# Mutating a nanobody against a Micromonospora Asp23/Gls24 family protein

The surface this nanobody covers on its target, an Asp23/Gls24 family protein from Micromonospora, consists mainly of two helical stretches and an adjoining loop. It mixes hydrophobic side chains with charged and polar ones.

Target sequence: MTTRPSTGTNPGTGLATGTTGSERRPGDAADVARIAVQAASLVPGVSVVRPAAVRLDDRSVGLDLHLITWYGHSVPTIAETVRAVVADRVTAQTGLTVAVVTVTVDDLLVPGVDGPGAGTAAPEDG

Starting nanobody: QVQLQESGGGLVQAGGSLRLSCTYSGQTFSIFAMGWFRQAPGKERETVATIFVRPNIPQYADAVKGRFTISRDNAKDTVYLEMNSLKPEDTAVYYCASISYDSNSDEFDNWGQGTQVTVSS

Modelled complex:
């Protein structure tokens, strides 16, 4: 399952060995997690995406994502966007059916107070 | 490869409007997301708006919500940024950017040349 010969010619079968359907590396849990985190990271308002928990089942996948978001964004809207965007990208890159994406927002950061340089940035006062 | 070309920048009075265009070409089927970004002198580049192409979901930075609209015209291979109620603080170079489904990046990695928007008082 983790081995992937290309489709194409390959010694070891009676066919020209080009039919070993590639063990598809993009379908393993680590690749699914990476793809999901990359997709979620692109959603505006998301500050941090924690490592994804992935459950693979035959040709389907369940995902649990934990986010930290910037204050001032709608948490329900971010969560809905992340669910849709992650499902789209995982399916497109792996061919797996995404059965569920669960999104939890663990915390909110205030711009200029939290995050990089927070200790040196002036607090928002106005 | 996807090529991006911005247009529509210029000088405008505060309270005025502009529409930026980003025409894209090449392997446009592979585009996962497109966005508009801006960089003012002495500041870091920041997200203005993004659109996730297949789900058709726009997102906006707080500073532009209610004033700017990102949209896509599939027939013209163009993404627009309609900018209304412009303020001097919107002055920046505006960049169009994209990211493909098969990119290994967690950031937009394909950029246009940029177009200057200047909002005068």

Every structure and every verdict on binding here comes from computation, not experiment. Residues are numbered sequentially along each chain, with no antibody numbering scheme. All mutations are in the binder, and each variant is compared with its parent, the best design up to that point.

## F52S

Is F52S predicted to help binding, hinder it, or neither?

It is a large hindrance. The binder's Phe52, in CDR2, lies against the target's Leu42, Val43, Pro44, Thr81 and Val85. With serine there, no reliable binding pose emerges, probably because so small and polar a side chain cannot cover this mostly hydrophobic patch.

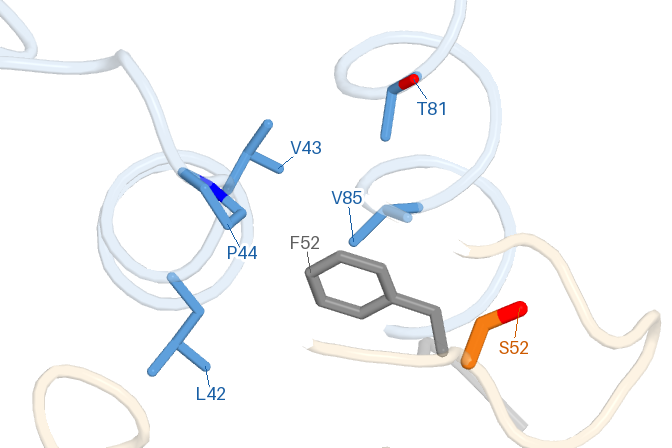
F52S laid onto the parent's pose near target Leu42, Val43, Pro44, Thr81 and Val85, with the old side chain gray, the new one orange and target residues blue. In every panel, a dashed line is a polar contact in that particular model; some don't hold up in repeat predictions, and the text doesn't count them.

## F32Y

Would the binder be expected to bind better or worse after F32Y?

Far worse. Phe32, in CDR1, nestles against the target's Ala39, Leu42, Val85 and Arg89. Tyrosine adds only a hydroxyl, yet the model cannot place the binder with confidence. The site may lack room or a hydrogen-bond partner for that group.

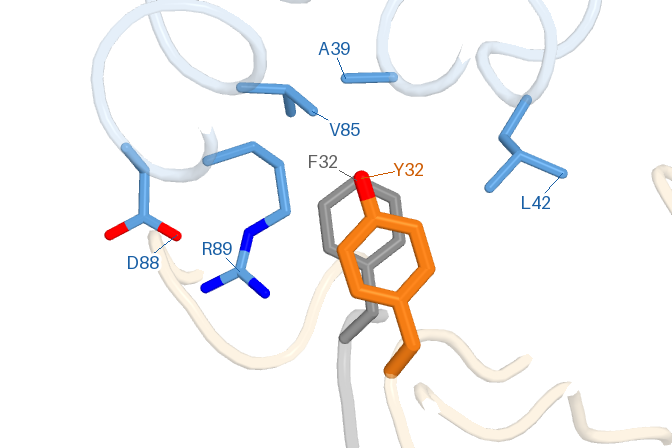
F32Y with target Ala39, Leu42, Val85, Asp88 and Arg89.

## Y101T

Does Y101T reduce predicted binding?

Yes, sharply. Tyr101, in CDR3, rests on the target's Asp88, Arg89 and Ala92, hydrogen-bonds to Asp88 and makes a backbone hydrogen bond with Gln93. Threonine yields no dependable pose. It keeps a hydroxyl but presumably lacks the ring's reach and breadth along the helix.

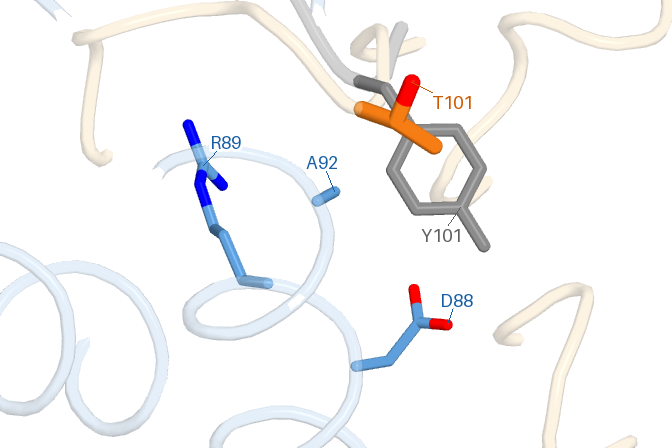
Y101T with target Asp88, Arg89 and Ala92.

## F52M/I57F

What is the computed verdict on F52M/I57F: help, hindrance or neither?

A severe hindrance, with no trustworthy pose. Flexible methionine replaces the ring on the hydrophobic patch, while a bulkier phenylalanine replaces Ile57, which touches the target's Thr81. Lost packing or crowding could be responsible, and the two CDR2 mutations cannot be separated.

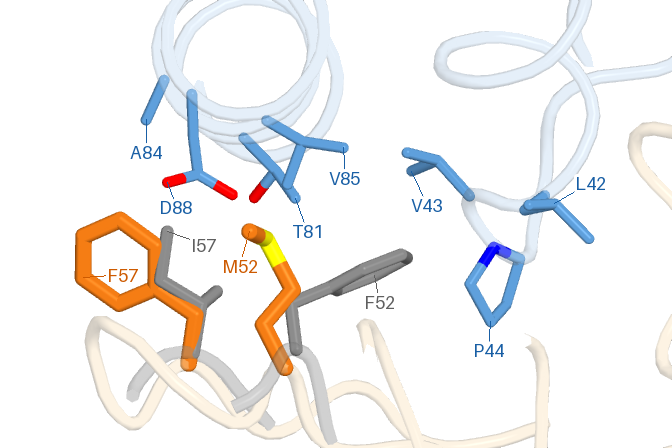
F52M/I57F laid onto the parent's pose near target Leu42, Pro44, Thr81 and Val85.

## P55V

Should P55V make predicted binding better or worse?

Better. Pro55, in CDR2, leans on the target's Asp88, and valine does the same, so the contacts do not explain the gain. Releasing proline's backbone constraint may let the loop settle more comfortably. This variant becomes the parent.

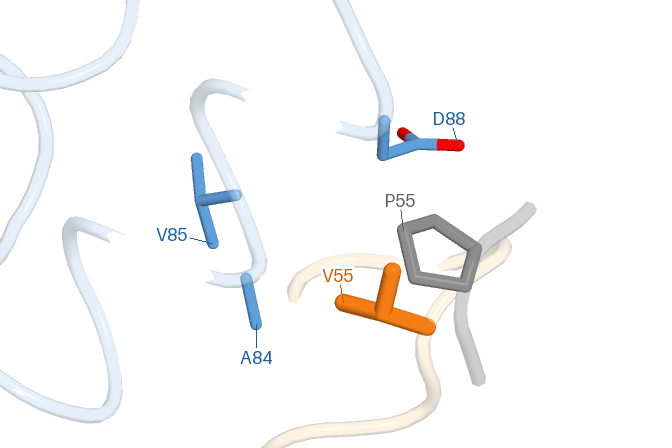
P55V with target Ala84, Val85 and Asp88.

## T50Q/Y101F

Does T50Q/Y101F weaken binding in the model?

No, binding holds about level. In CDR2, Gln50 keeps threonine's contact with the target's Pro44 and adds a hydrogen bond to the backbone of Leu42. Phe101 loses the hydroxyl's bond to the target's Asp88 but still lies on Asp88, Arg89 and Ala92, keeping a backbone bond with Arg89 and adding one with Gln93.

Elsewhere, the binder's Asn104 gains a hydrogen bond to the target's Arg34, and its Gln59 lets go of the target's Thr81. The ring at 101 seems to matter more than its hydroxyl, although gains and losses may be cancelling. Neither mutation is kept.

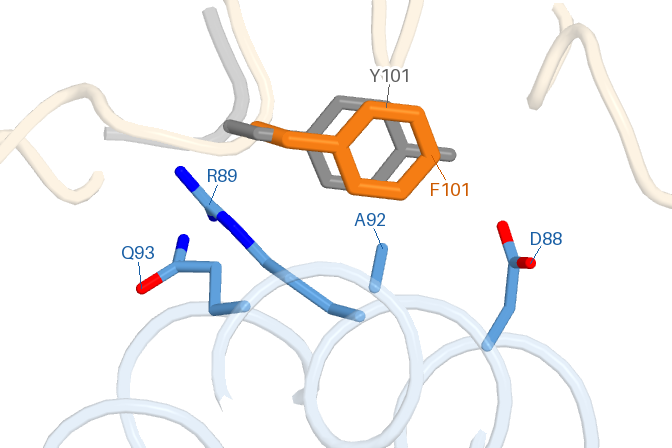
Y101F with target Asp88, Arg89, Ala92 and Gln93.

## I99V

Is I99V expected to be a help, a hindrance, or neither?

Neither, really. Valine at this CDR3 position touches the target's Leu42 just as isoleucine does, so the shorter hydrophobic side chain appears sufficient. The binder's Asn104 loses its backbone hydrogen bond with the target's Gln38 at no evident cost. The parent keeps Ile99.

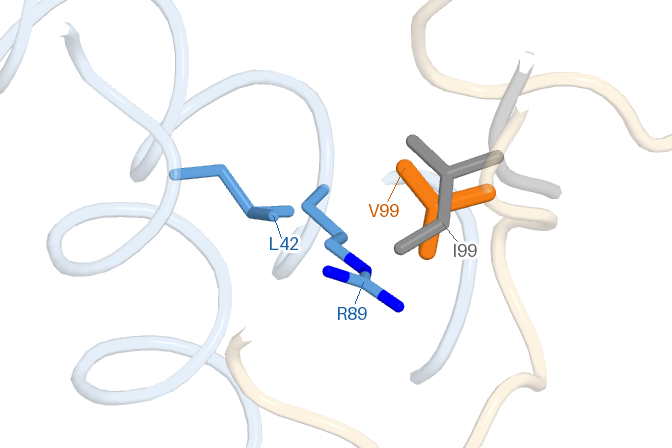
I99V with target Leu42 and Arg89.

## F52L/Y101Q

Would modelled binding be better or worse after F52L/Y101Q?

Much worse, and no pose is convincing. The binder gives up both the ring on the target's Leu42, Val43, Thr81 and Val85 and the ring along Asp88, Arg89 and Ala92. Leucine is hydrophobic and glutamine can hydrogen-bond, but neither offers a broad, flat face. Either substitution, or both, could explain the drop.

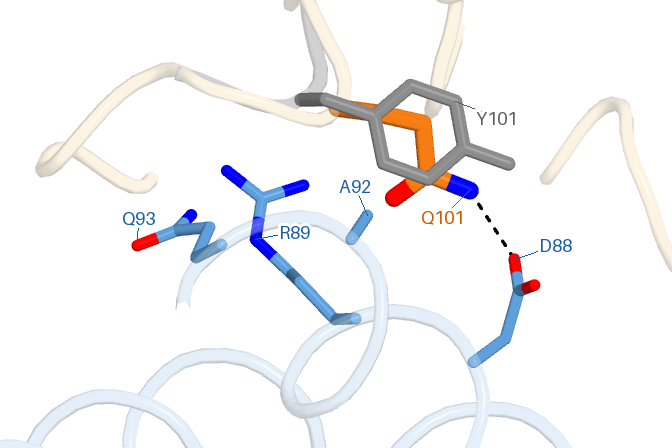
Y101Q with target Asp88, Arg89, Ala92 and Gln93.

## N104T

Does N104T lower the predicted affinity?

No, it stays about the same. Asn104, in CDR3, makes a backbone hydrogen bond with the target's Gln38, and threonine preserves it. A backbone interaction plausibly tolerates this exchange of small polar side chains. The mutation is not carried forward.

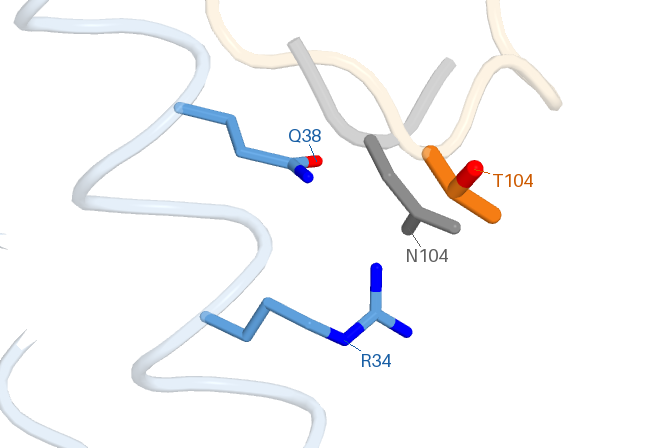
N104T with target Arg34 and Gln38.

## V55P/N56D

How does the model judge V55P/N56D: help, hindrance or neither?

A major hindrance. Proline returns to position 55, now without a stable contact to the target's Asp88, and position 56 has no lasting target contact as either asparagine or aspartate. The starting design also has Pro55 and fares less badly, which points toward Asp56. Its negative charge might disturb CDR2 or repel the target's Asp88, but the contacts do not settle this.

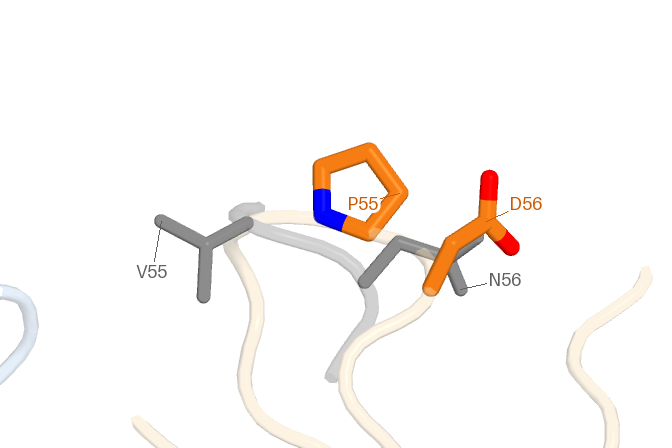
V55P/N56D, with the parent laid onto the variant's pose and no target residue near enough to draw.

## F52K/S103Y

Is the binder predicted to do better or worse with F52K/S103Y?

Far worse, with no credible pose. Lysine brings a charge to the hydrophobic patch that Phe52 covers. Tyrosine adds bulk in CDR3, where Ser103 makes a backbone hydrogen bond with the target's Arg89. Losing Phe52 may be enough, as F52S suggests, so the effect of Tyr103 is unknown.

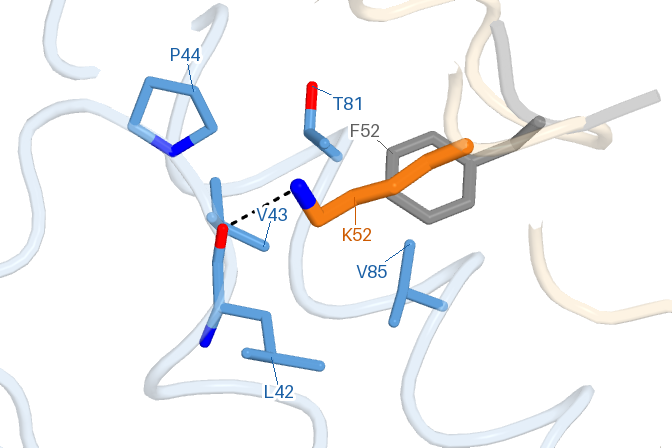
F52K with target Leu42, Val43, Pro44, Thr81 and Val85.

## E107P

Does E107P reduce computed binding?

Yes, it does. Glu107, in CDR3, only grazes the target's Leu42, and proline makes no lasting contact. The pose also shifts: the binder's Phe32 leaves the target's Ala39, and its Phe108 comes off Leu42. Proline probably reshapes the loop, so that a peripheral position disturbs packing elsewhere.

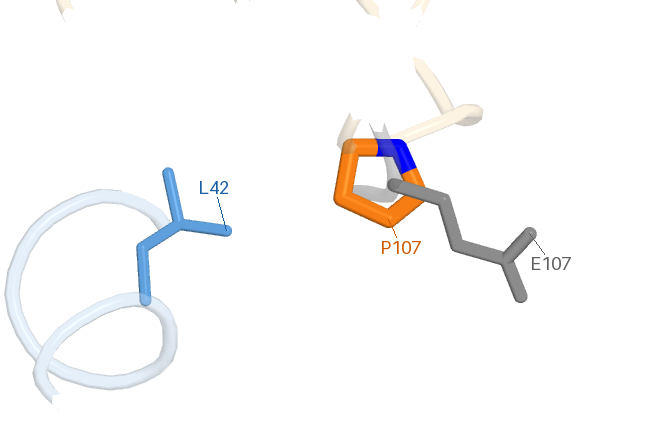
E107P near target Leu42, with the parent laid onto the variant's pose.

## F52D

Would F52D help, hinder or leave alone the predicted binding?

It hinders it greatly, leaving the binder without a reliable pose. Aspartate is short, charged and costly to strip of water, which likely makes it a poor match for the target's Leu42, Val43 and Val85. Like serine, it cannot supply the broad nonpolar surface of Phe52.

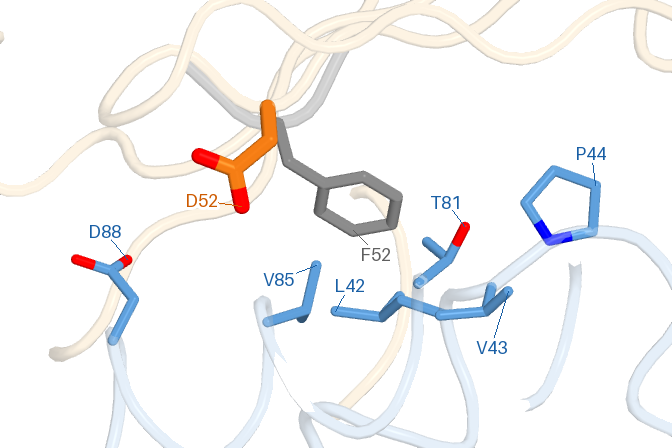
F52D laid onto the parent's pose near target Leu42, Val43, Pro44, Val85 and Asp88.

## S100N/D106R

Is binding expected to be better or worse after S100N/D106R?

Better. Both positions are in CDR3. Asn100 retains serine's backbone hydrogen bond with the target's Arg89. Asp106 only brushes the target's Ser41 and Leu42, whereas the longer arginine lies against Gln38 and Ser41 and hydrogen-bonds to Ser41. That extra reach is a plausible source of the gain, but neither mutation is tested alone. Both pass into the new parent.

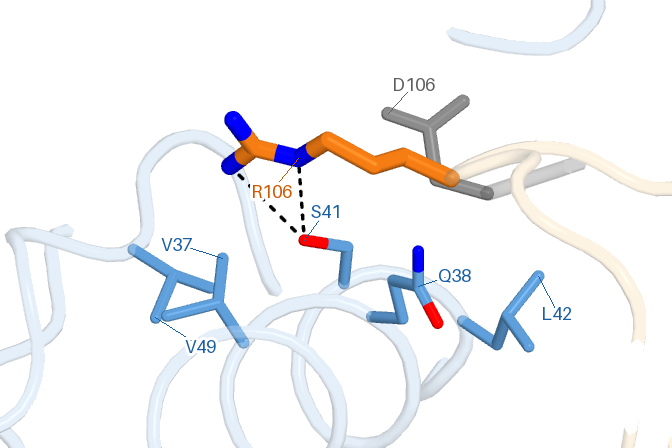
D106R with target Val37, Gln38, Ser41, Leu42 and Val49.

## M34L

Does M34L cost any predicted affinity?

No, it is essentially unchanged. Neither methionine nor leucine at this CDR1 position holds a contact with the target, and one hydrophobic side chain seems to stand in for the other. The parent retains Met34.

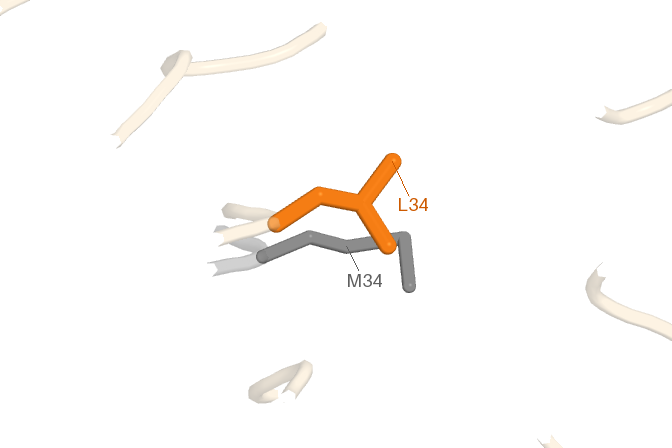
M34L, with no target residue near enough to draw.

## P58T

Does the model count P58T as a help, a hindrance, or neither?

A help. Neither proline nor threonine at this CDR2 position stays in touch with the target, so direct contacts offer no explanation. A freer backbone might better seat the binder's neighboring Ile57 and Gln59 on the target's Thr81. The mutation is kept.

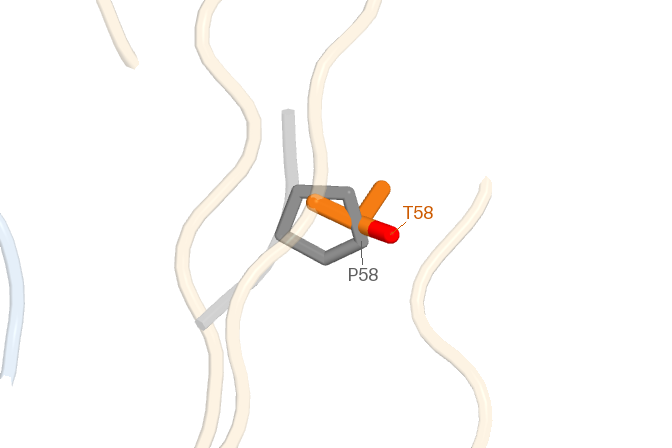
P58T, with no target residue near enough to draw.

## The resulting design

The best design carries P55V, P58T, S100N and D106R. It is predicted to bind far better than the starting nanobody, with a confidently modelled interface. Its Arg106 now rests on the target's Val37 and Gln38, so the earlier hydrogen bond to Ser41 may not be essential.

Final nanobody: QVQLQESGGGLVQAGGSLRLSCTYSGQTFSIFAMGWFRQAPGKERETVATIFVRVNITQYADAVKGRFTISRDNAKDTVYLEMNSLKPEDTAVYYCASINYDSNSREFDNWGQGTQVTVSS

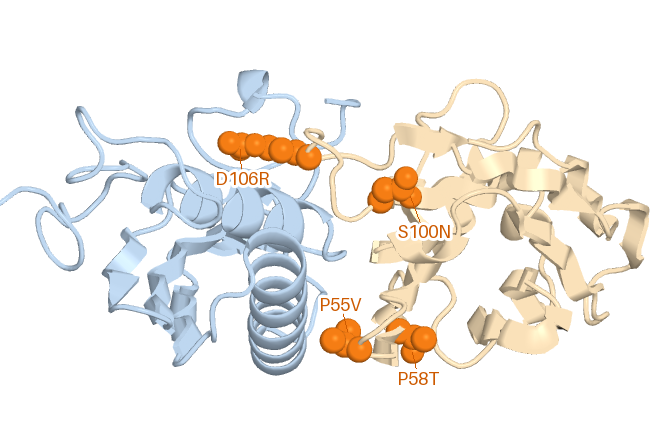
The whole final complex, with the target pale blue, the binder pale orange and side chains that differ from the start as orange spheres.

## What does this target want from a binder?

The predictions favor aromatic rings at the heart of the interface. They favor phenylalanine at binder positions 32 and 52, both over the target's Leu42 and Val85, and a ring at 101 along the target's Asp88, Arg89 and Ala92. Tyrosine serves there, as does phenylalanine when paired with T50Q. At 99, either isoleucine or valine can cover the target's Leu42.

Around this core, the best model keeps a salt bridge from the binder's Arg54 to the target's Asp88, though Arg54 is never varied, and backbone hydrogen bonds from CDR3 to the target's Arg89 and Gln38. The predictions also favor valine at 55 and threonine at 58 over proline, and Arg106 together with Asn100.

They argue against a hydroxyl on the ring at 32, proline at 107 and, less certainly, aspartate at 56. Above all, they favor keeping the rings at 52 and 101, since every variant that gives up either one is predicted to bind far worse.